# Reading a nanobody interface, mutation by mutation

Our target is a core-binding (CB) domain-containing protein from Lachnospiraceae.

Target sequence: MDDLLITDSSVKKLTVNTLFERYMATKNIKERTKKNYIRMWDYRIRNTLGNIRVVDFKTSHVRTFFSALSDEGLAHSTIKGLYGLLNPSFELAVEDGIIRKNPVTGTLGDYGAPAKEKEALILEQ

Starting nanobody: QVQLVESGGGLVQAGGSLRLSCAASGFTGSPKALYWYRQAPGKEREWVAAIYFTDDIIEYADSVKGRFTISRDNAKNTVYLQMNSLKPEDTAVYYCYVISKSVYWGQGTQVTVSA

Folding the sequences together gives this model.
Amino acid sequence: MDDLLITDSSVKKLTVNTLFERYMATKNIKERTKKNYIRMWDYRIRNTLGNIRVVDFKTSHVRTFFSALSDEGLAHSTIKGLYGLLNPSFELAVEDGIIRKNPVTGTLGDYGAPAKEKEALILEQ
Amino acid sequence: QVQLVESGGGLVQAGGSLRLSCAASGFTGSPKALYWYRQAPGKEREWVAAIYFTDDIIEYADSVKGRFTISRDNAKNTVYLQMNSLKPEDTAVYYCYVISKSVYWGQGTQVTVSA
């Protein structure tokens, strides 16, 4: 493939997975930590949000994804970890001029099973 | 068991139309959204369109906006993708993905658009 030609069509084909790989390549972190981030991504994002093109990516994709994980029973801290991979990846896309605004920023909100809810259930017993 | 069955694919000439269907059954909760994806030979899967069931908001990828339209029939638990003004670059296997607490998808339906 002729990726050496810089065109609007090559930018239009960039996926969320490829954006994440570019973001990971910028990080100066221990190999073990990088592998753990990639495992988190592969387990939850690669085959869901990861195949959406960056230029088509909407905030509603993220909110639907986090809502689904919350319904599955994932803790807020786990969803926060995934947000911590998505948000800076899209910030890189803003910095590179691929998109004008980060669609992920602010989507974390109140998704996930908070420790406070679990504590409230225990008190009711 | 959750089941998704795509149908309505076929061979059509450029400029033509097809209507795809995604029939869903076996869900124990309320699905959040249905996404259409497509995958052309030798290429990665590409998100095409979405419908969000709580507010009936519909979104499209730029490449199909104005040509593709989502509708649904709640009595049949079926979402449709009306594809007009088809181009050879729309040739792909089309998948519906239903987003619930997990993501579910079917076997896909082939759309082939000849020049």

Residues are numbered sequentially along each chain, without antibody-specific numbering. Every structure and binding outcome here is computed, and none is measured.

The nanobody lies against a largely helical surface. In CDR1, its Lys32 forms a salt bridge with target Asp71 and a hydrogen bond with Ser67, while Tyr35 rests against target His61. From CDR2, Tyr52 and Glu59 hydrogen-bond to target Ser60. From CDR3, Ile99 meets target Thr64 and Lys101 meets Asp71. Framework residues Tyr37, Glu46 and Trp47 engage the target's Thr48, Arg53 and His61, respectively.

## 1. E59N and S100P

What verdict would you give E59N with S100P? Unfavourable; predicted binding goes down. In CDR2, Asn59 trades glutamate's contacts with target Lys58 and Ser60 for a hydrogen bond to His61. In CDR3, Pro100 presses against target Ala68, Asp71 and Glu72. The whole pose changes, and we cannot separate the mutations' effects.

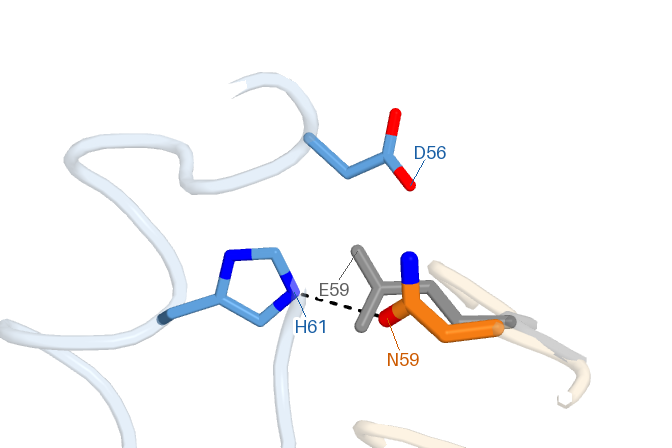
E59N near target Asp56 and His61, with the old binder laid onto the new pose (old side chain gray, new orange, target blue). In every panel, a dashed line is a polar contact in that particular model; the text goes by what most predictions agree on, which may be fewer bonds.

## 2. A33S, Y35H and K101L

Is the A33S, Y35H, K101L variant an improvement or a regression? A large predicted regression, with no reliable pose. The binder's Ala33 lay beside target Thr64, Tyr35 against His61 and Lys101 against Asp71. Making CDR1 more polar while removing a CDR3 charge may disturb that fit.

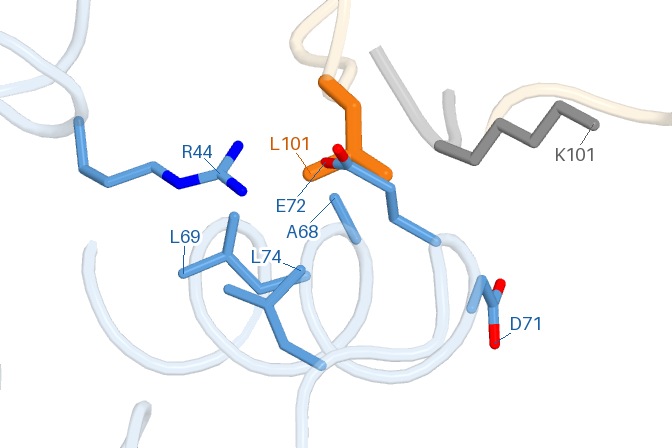
K101L laid onto the earlier pose, near target Ala68, Asp71 and Glu72.

## 3. I57R and S102G

What do I57R and S102G do to binding? They are predicted to enhance it. Neither position had a steady contact. Now CDR2's long, polar Arg57 hydrogen-bonds to target Ser60, and CDR3's Gly102 grazes target Glu72, although Lys101 loosens from target Asp71. Either mutation could be responsible, and both enter the running best.

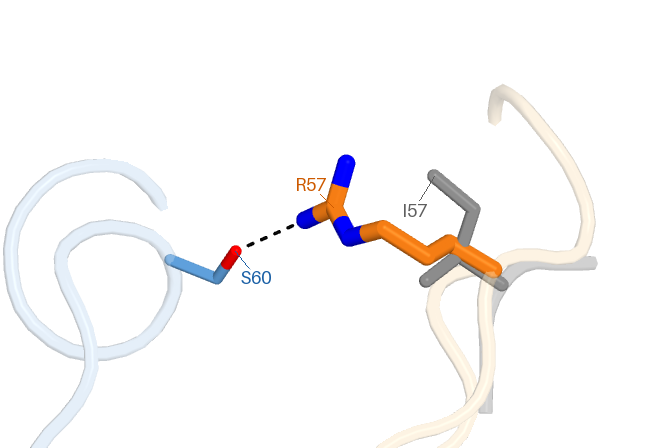
I57R beside target Ser60.

## 4. K101A

Does K101A leave binding unchanged? No, predicted binding goes down. The lysine only brushed target Asp71, and alanine brushes Ala68 and Glu72 instead. Losing a positive charge near acidic residues might matter, but contacts also shift across the framework, leaving the cause unclear.

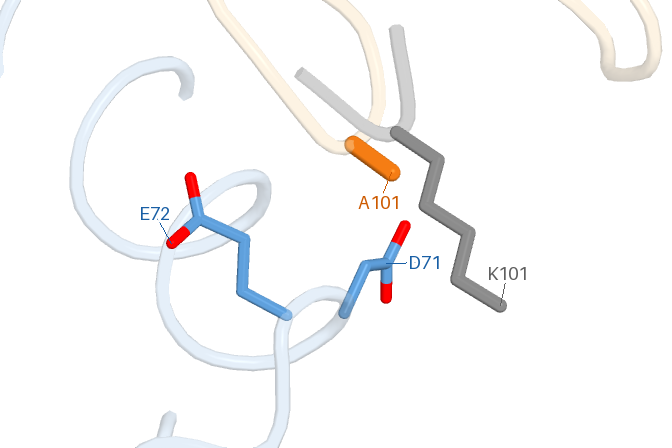
K101A near target Asp71 and Glu72.

## 5. Y52N, I99F and S100D

How would you judge Y52N, I99F and S100D together? Very unfavourable; predicted binding plunges, and the pose is uncertain. Asn52 lacks the ring that covered target Ser60 and Thr64, Phe99 adds bulk by Thr64, and Asp100 brings negative charge toward an acidic stretch. Any could contribute.

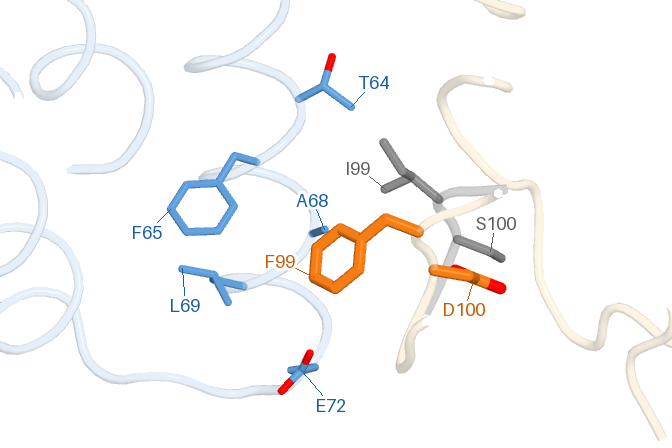
I99F and S100D laid onto the earlier pose, near target Thr64, Ala68 and Glu72.

## 6. Y35G

Is Y35G a step forward or back from the running best? A long step back, by prediction, with no dependable pose. Glycine removes the side chain that lay against target His61, probably leaving a gap in the middle of the interface.

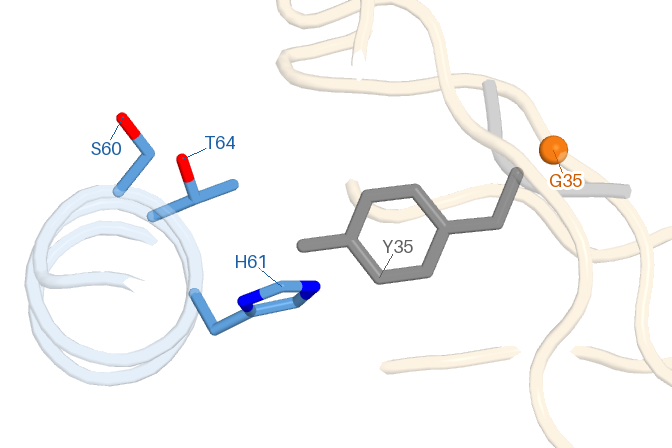
Y35G near target Ser60, His61 and Thr64.

## 7. K32R, D56G and I99L

Can you say what K32R, D56G and I99L do? They severely impair modelled binding, and no clear pose emerges. Arg32 keeps the charge that paired with target Asp71, and Leu99 keeps a hydrocarbon by target Thr64, but both change shape. The binder's Asp56 had no steady contact, though glycine could loosen CDR2.

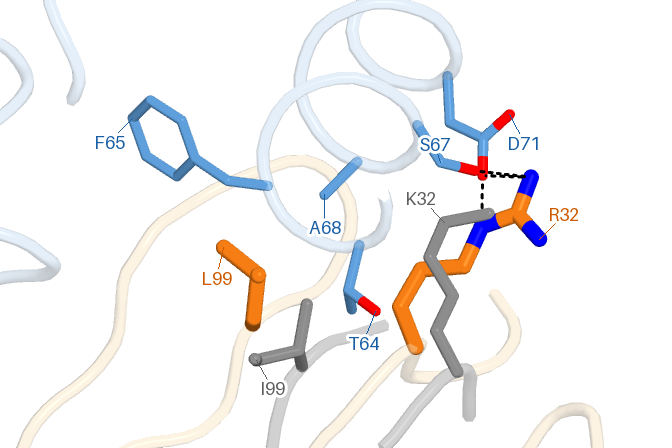
K32R and I99L near target Thr64, Ser67 and Asp71.

## 8. Y35S, Y52S and E59S

Does binding hold steady with Y35S, Y52S and E59S? No, it is predicted to fall steeply, without a trustworthy pose. Serine can hydrogen-bond, but is probably too short to replace the side chains that covered target Lys58, Ser60, His61 and Thr64.

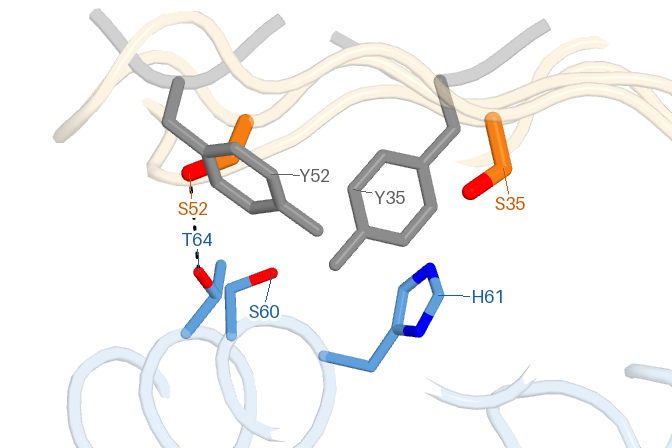
Y52S and Y35S near target Ser60, His61 and Thr64.

## 9. Y35F and I99A

What is your verdict on Y35F with I99A? Strongly unfavourable; computed binding drops sharply. Phe35 keeps the contact with target His61 and adds Thr64, whereas Ala99 only skims Thr64, which isoleucine sat against. Lost bulk at 99 is a plausible cause, but the missing tyrosine hydroxyl cannot be excluded.

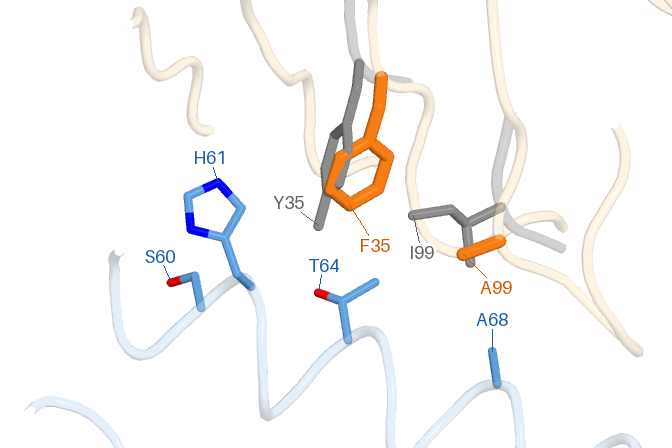
Y35F and I99A near target His61, Thr64 and Ala68.

## 10. K32W, Y52G and E59P

Do K32W, Y52G and E59P make an improvement or a regression? A severe predicted regression, leaving the pose unresolved. Trp32 cannot form the salt bridge to target Asp71, Gly52 has no ring for target Thr64, and Pro59 cannot keep the hydrogen bond to target Ser60.

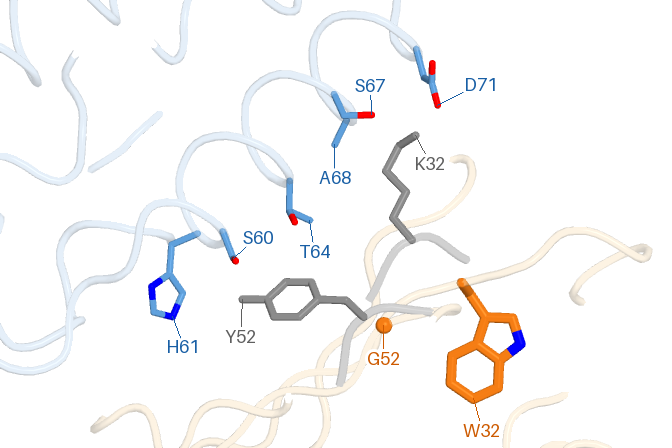
K32W and Y52G laid onto the earlier pose, near target Ser60, Thr64 and Asp71.

## 11. V103Q

How does V103Q affect binding? It enhances predicted binding and joins the running best. This CDR3 valine had no steady contact; the longer, polar glutamine just reaches target Thr48 and Glu72. The binder's Trp47 gains a backbone hydrogen bond with target Asn51, and Tyr97 settles against target Thr48. Both also appeared in round 4, so they cannot alone explain the gain.

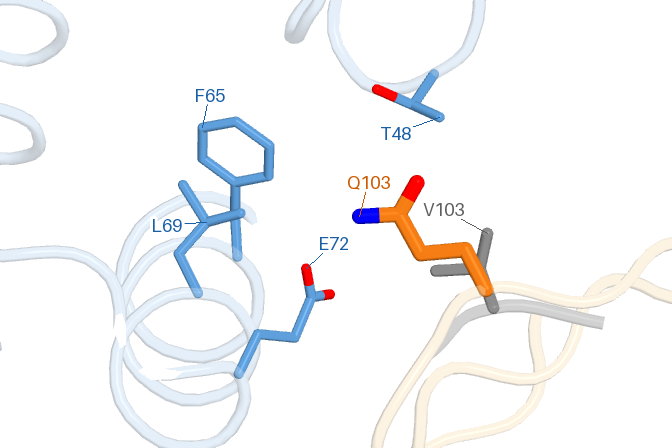
V103Q near target Thr48 and Glu72.

## 12. I99W

Does I99W leave binding where it was? No, predicted binding falls a long way. Isoleucine touched target Thr64, while tryptophan also reaches Leu49, Phe65 and Ala68, and the binder's Gly102 gains a hydrogen bond to target Glu72. These contacts do not explain the loss; perhaps the large ring fits awkwardly among its present neighbours.

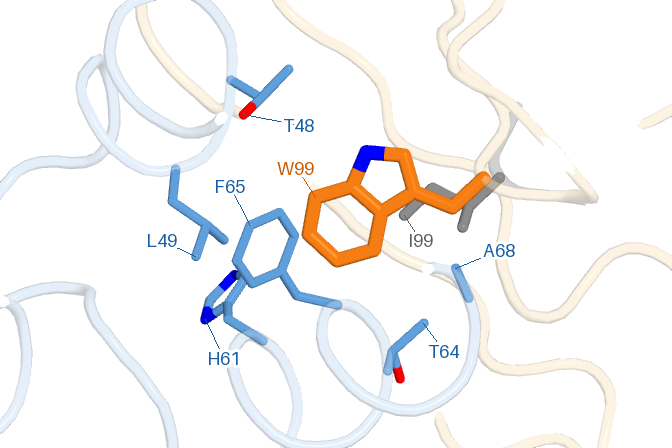
I99W among target Leu49, Thr64, Phe65 and Ala68.

## 13. K101A

What verdict would you give K101A now that Gln103 is present? Neutral; predicted binding is flat. Lysine grazed target Asp71, and alanine grazes Asp71 and Glu72. Compared with round 4, this suggests the lysine's value depends on its surroundings. The running best keeps it.

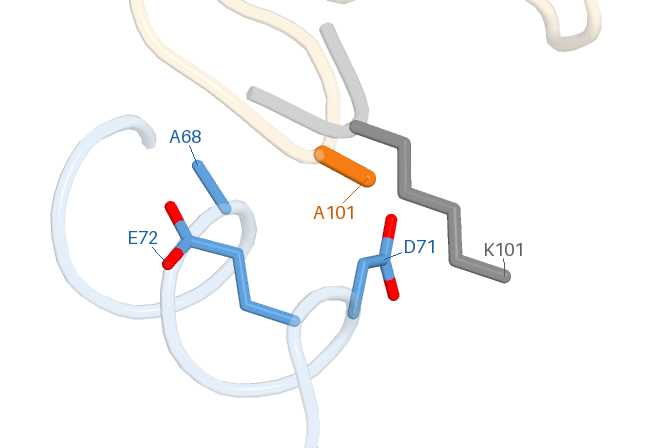
K101A near target Ala68, Asp71 and Glu72.

## 14. Y35L and Y52F

Is Y35L with Y52F an improvement or a regression? Neither; it is predicted to perform on par, and is not kept. Leu35 touches target His61 more lightly. Phe52 loses the hydrogen bond to target Ser60 but lies against Ser60, His61 and Thr64. The binder's Asp55 takes up a bond to Ser60 as Glu59 loses one. Hydrophobic bulk seems to suffice for this pair.

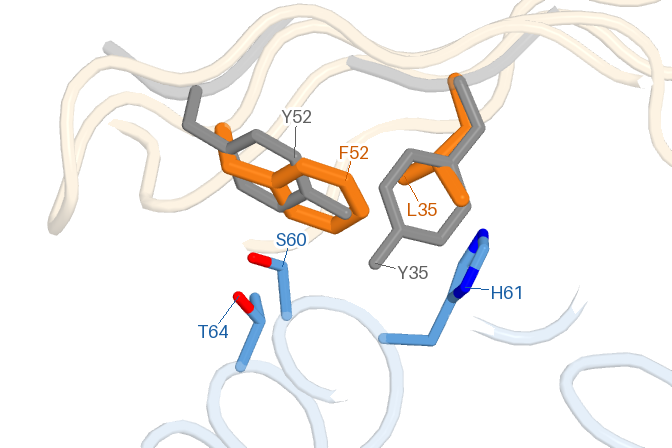
Y52F and Y35L near target Ser60, His61 and Thr64.

## 15. S100G

What does S100G do to binding? It enhances it in the prediction, and is carried forward. Glycine, like serine, only skims target Ala68, but the binder's Tyr37 now nestles against target Thr48. Added backbone freedom may let CDR3 settle more comfortably.

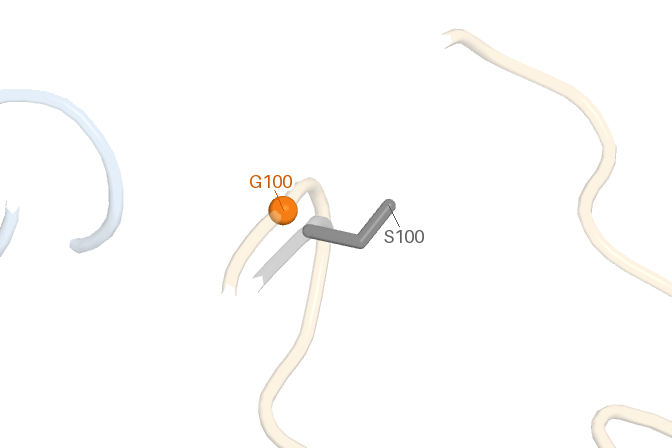
S100G, with no target residue close enough to be drawn.

## 16. K32F

Is binding unchanged by K32F? No, predicted binding collapses, and no convincing pose remains. Phenylalanine can supply neither the salt bridge to target Asp71 nor the hydrogen bond to Ser67. Since this mutation comes alone, we can infer that Lys32 is an anchor.

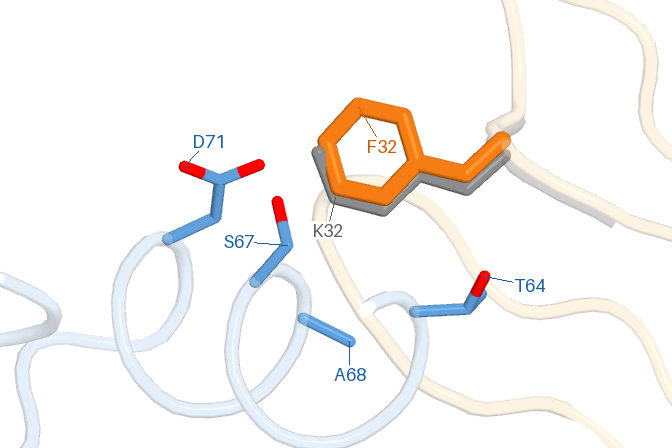
K32F near target Ser67, Ala68 and Asp71.

## 17. K32L, Y52R and G100D

How would you rate K32L, Y52R and G100D? Very unfavourable; computed binding drops steeply and the pose is undetermined. Leu32 cannot pair with target Asp71, Arg52 replaces the ring over target Ser60 and Thor64's neighbouring surface, and Asp100 puts charge beside target Ala68. Their shares of the loss are unknown.

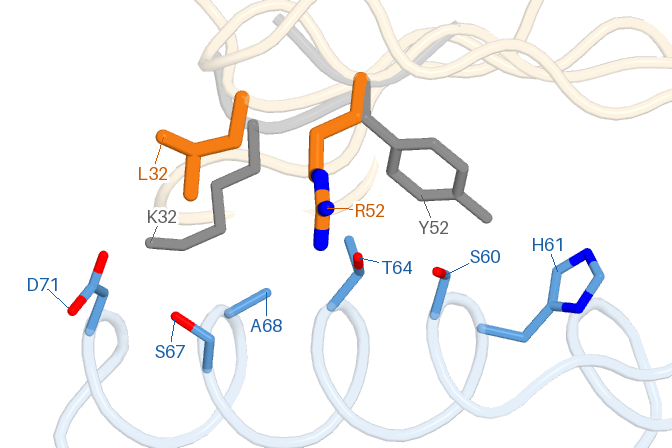
K32L and Y52R laid onto the earlier pose, near target Ser60, Thr64 and Asp71.

## 18. I99W and K101A

Does pairing I99W with K101A bring an improvement or a regression? A large predicted regression. Trp99 meets target Thr48, Phe65 and Ala68 but leaves Thr64, and Ala101 drifts toward target Glu72. The pose shifts, pulling the binder's Lys32 off target Ser67 and moving Tyr35 from target His61 to Thr48. The ring seems to be accommodated at the expense of established contacts.

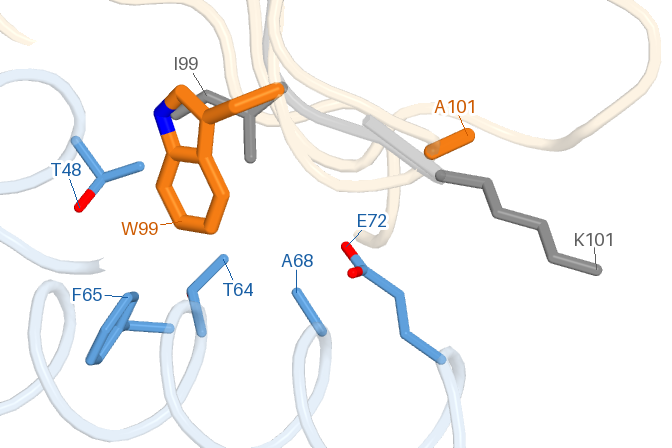
I99W and K101A near target Thr48, Phe65 and Ala68, with the old binder laid onto the new pose.

## 19. Y97L, I99W and K101A

What do Y97L, I99W and K101A do together? They enhance predicted binding, and all are kept. Leu97 touches target Thr48 more lightly than tyrosine did, while Trp99 spans target Thr48, Thr64, Phe65 and Ala68. Ala101 rests against target Asp71, and the binder's Gly102 and Tyr52 gain hydrogen bonds to target Ala68 and Ser60, respectively. Only Y97L separates this variant from round 18, so the smaller leucine plausibly makes room for tryptophan.

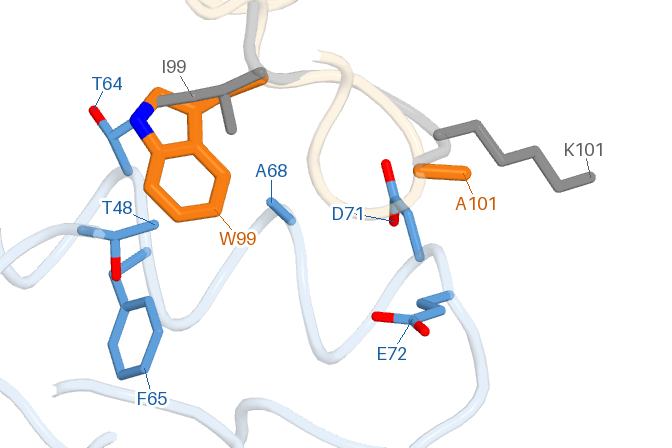
I99W and K101A near target Thr48, Thr64, Phe65, Ala68 and Asp71.

## What this target wants

The best design carries I57R, Y97L, I99W, S100G, K101A, S102G and V103Q. It is predicted to bind far better than the start, with a confidently modelled interface.

Final sequence: QVQLVESGGGLVQAGGSLRLSCAASGFTGSPKALYWYRQAPGKEREWVAAIYFTDDRIEYADSVKGRFTISRDNAKNTVYLQMNSLKPEDTAVYYCLVWGAGQYWGQGTQVTVSA

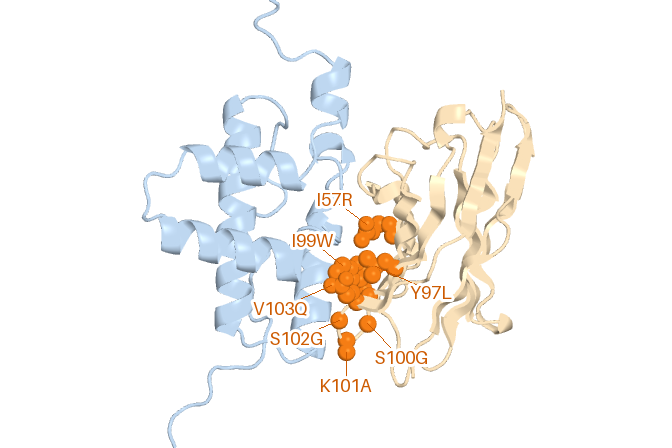
The final complex, target pale blue and binder pale orange, with side chains changed from the start as orange spheres.

The predictions favor a binder with Lys32 facing target Ser67 and Asp71, a substantial side chain at 35 against target His61, and an aromatic ring at 52 over target Ser60 and Thr64. The binder's Arg57 and Glu59 add hydrogen bonds to Ser60. Framework Tyr37, Glu46 and Trp47 hold the target's Thr48 to His61 region, although they were never varied.

In CDR3, the predictions favor tryptophan at 99 against target Thr64, Phe65 and Ala68, but only in the variant with leucine at 97. Small residues at 100 to 102 and glutamine at 103 complete the loop. They argue against replacing Lys32, stripping the bulk from 35 or 52, and enlarging 99 without making room beside it.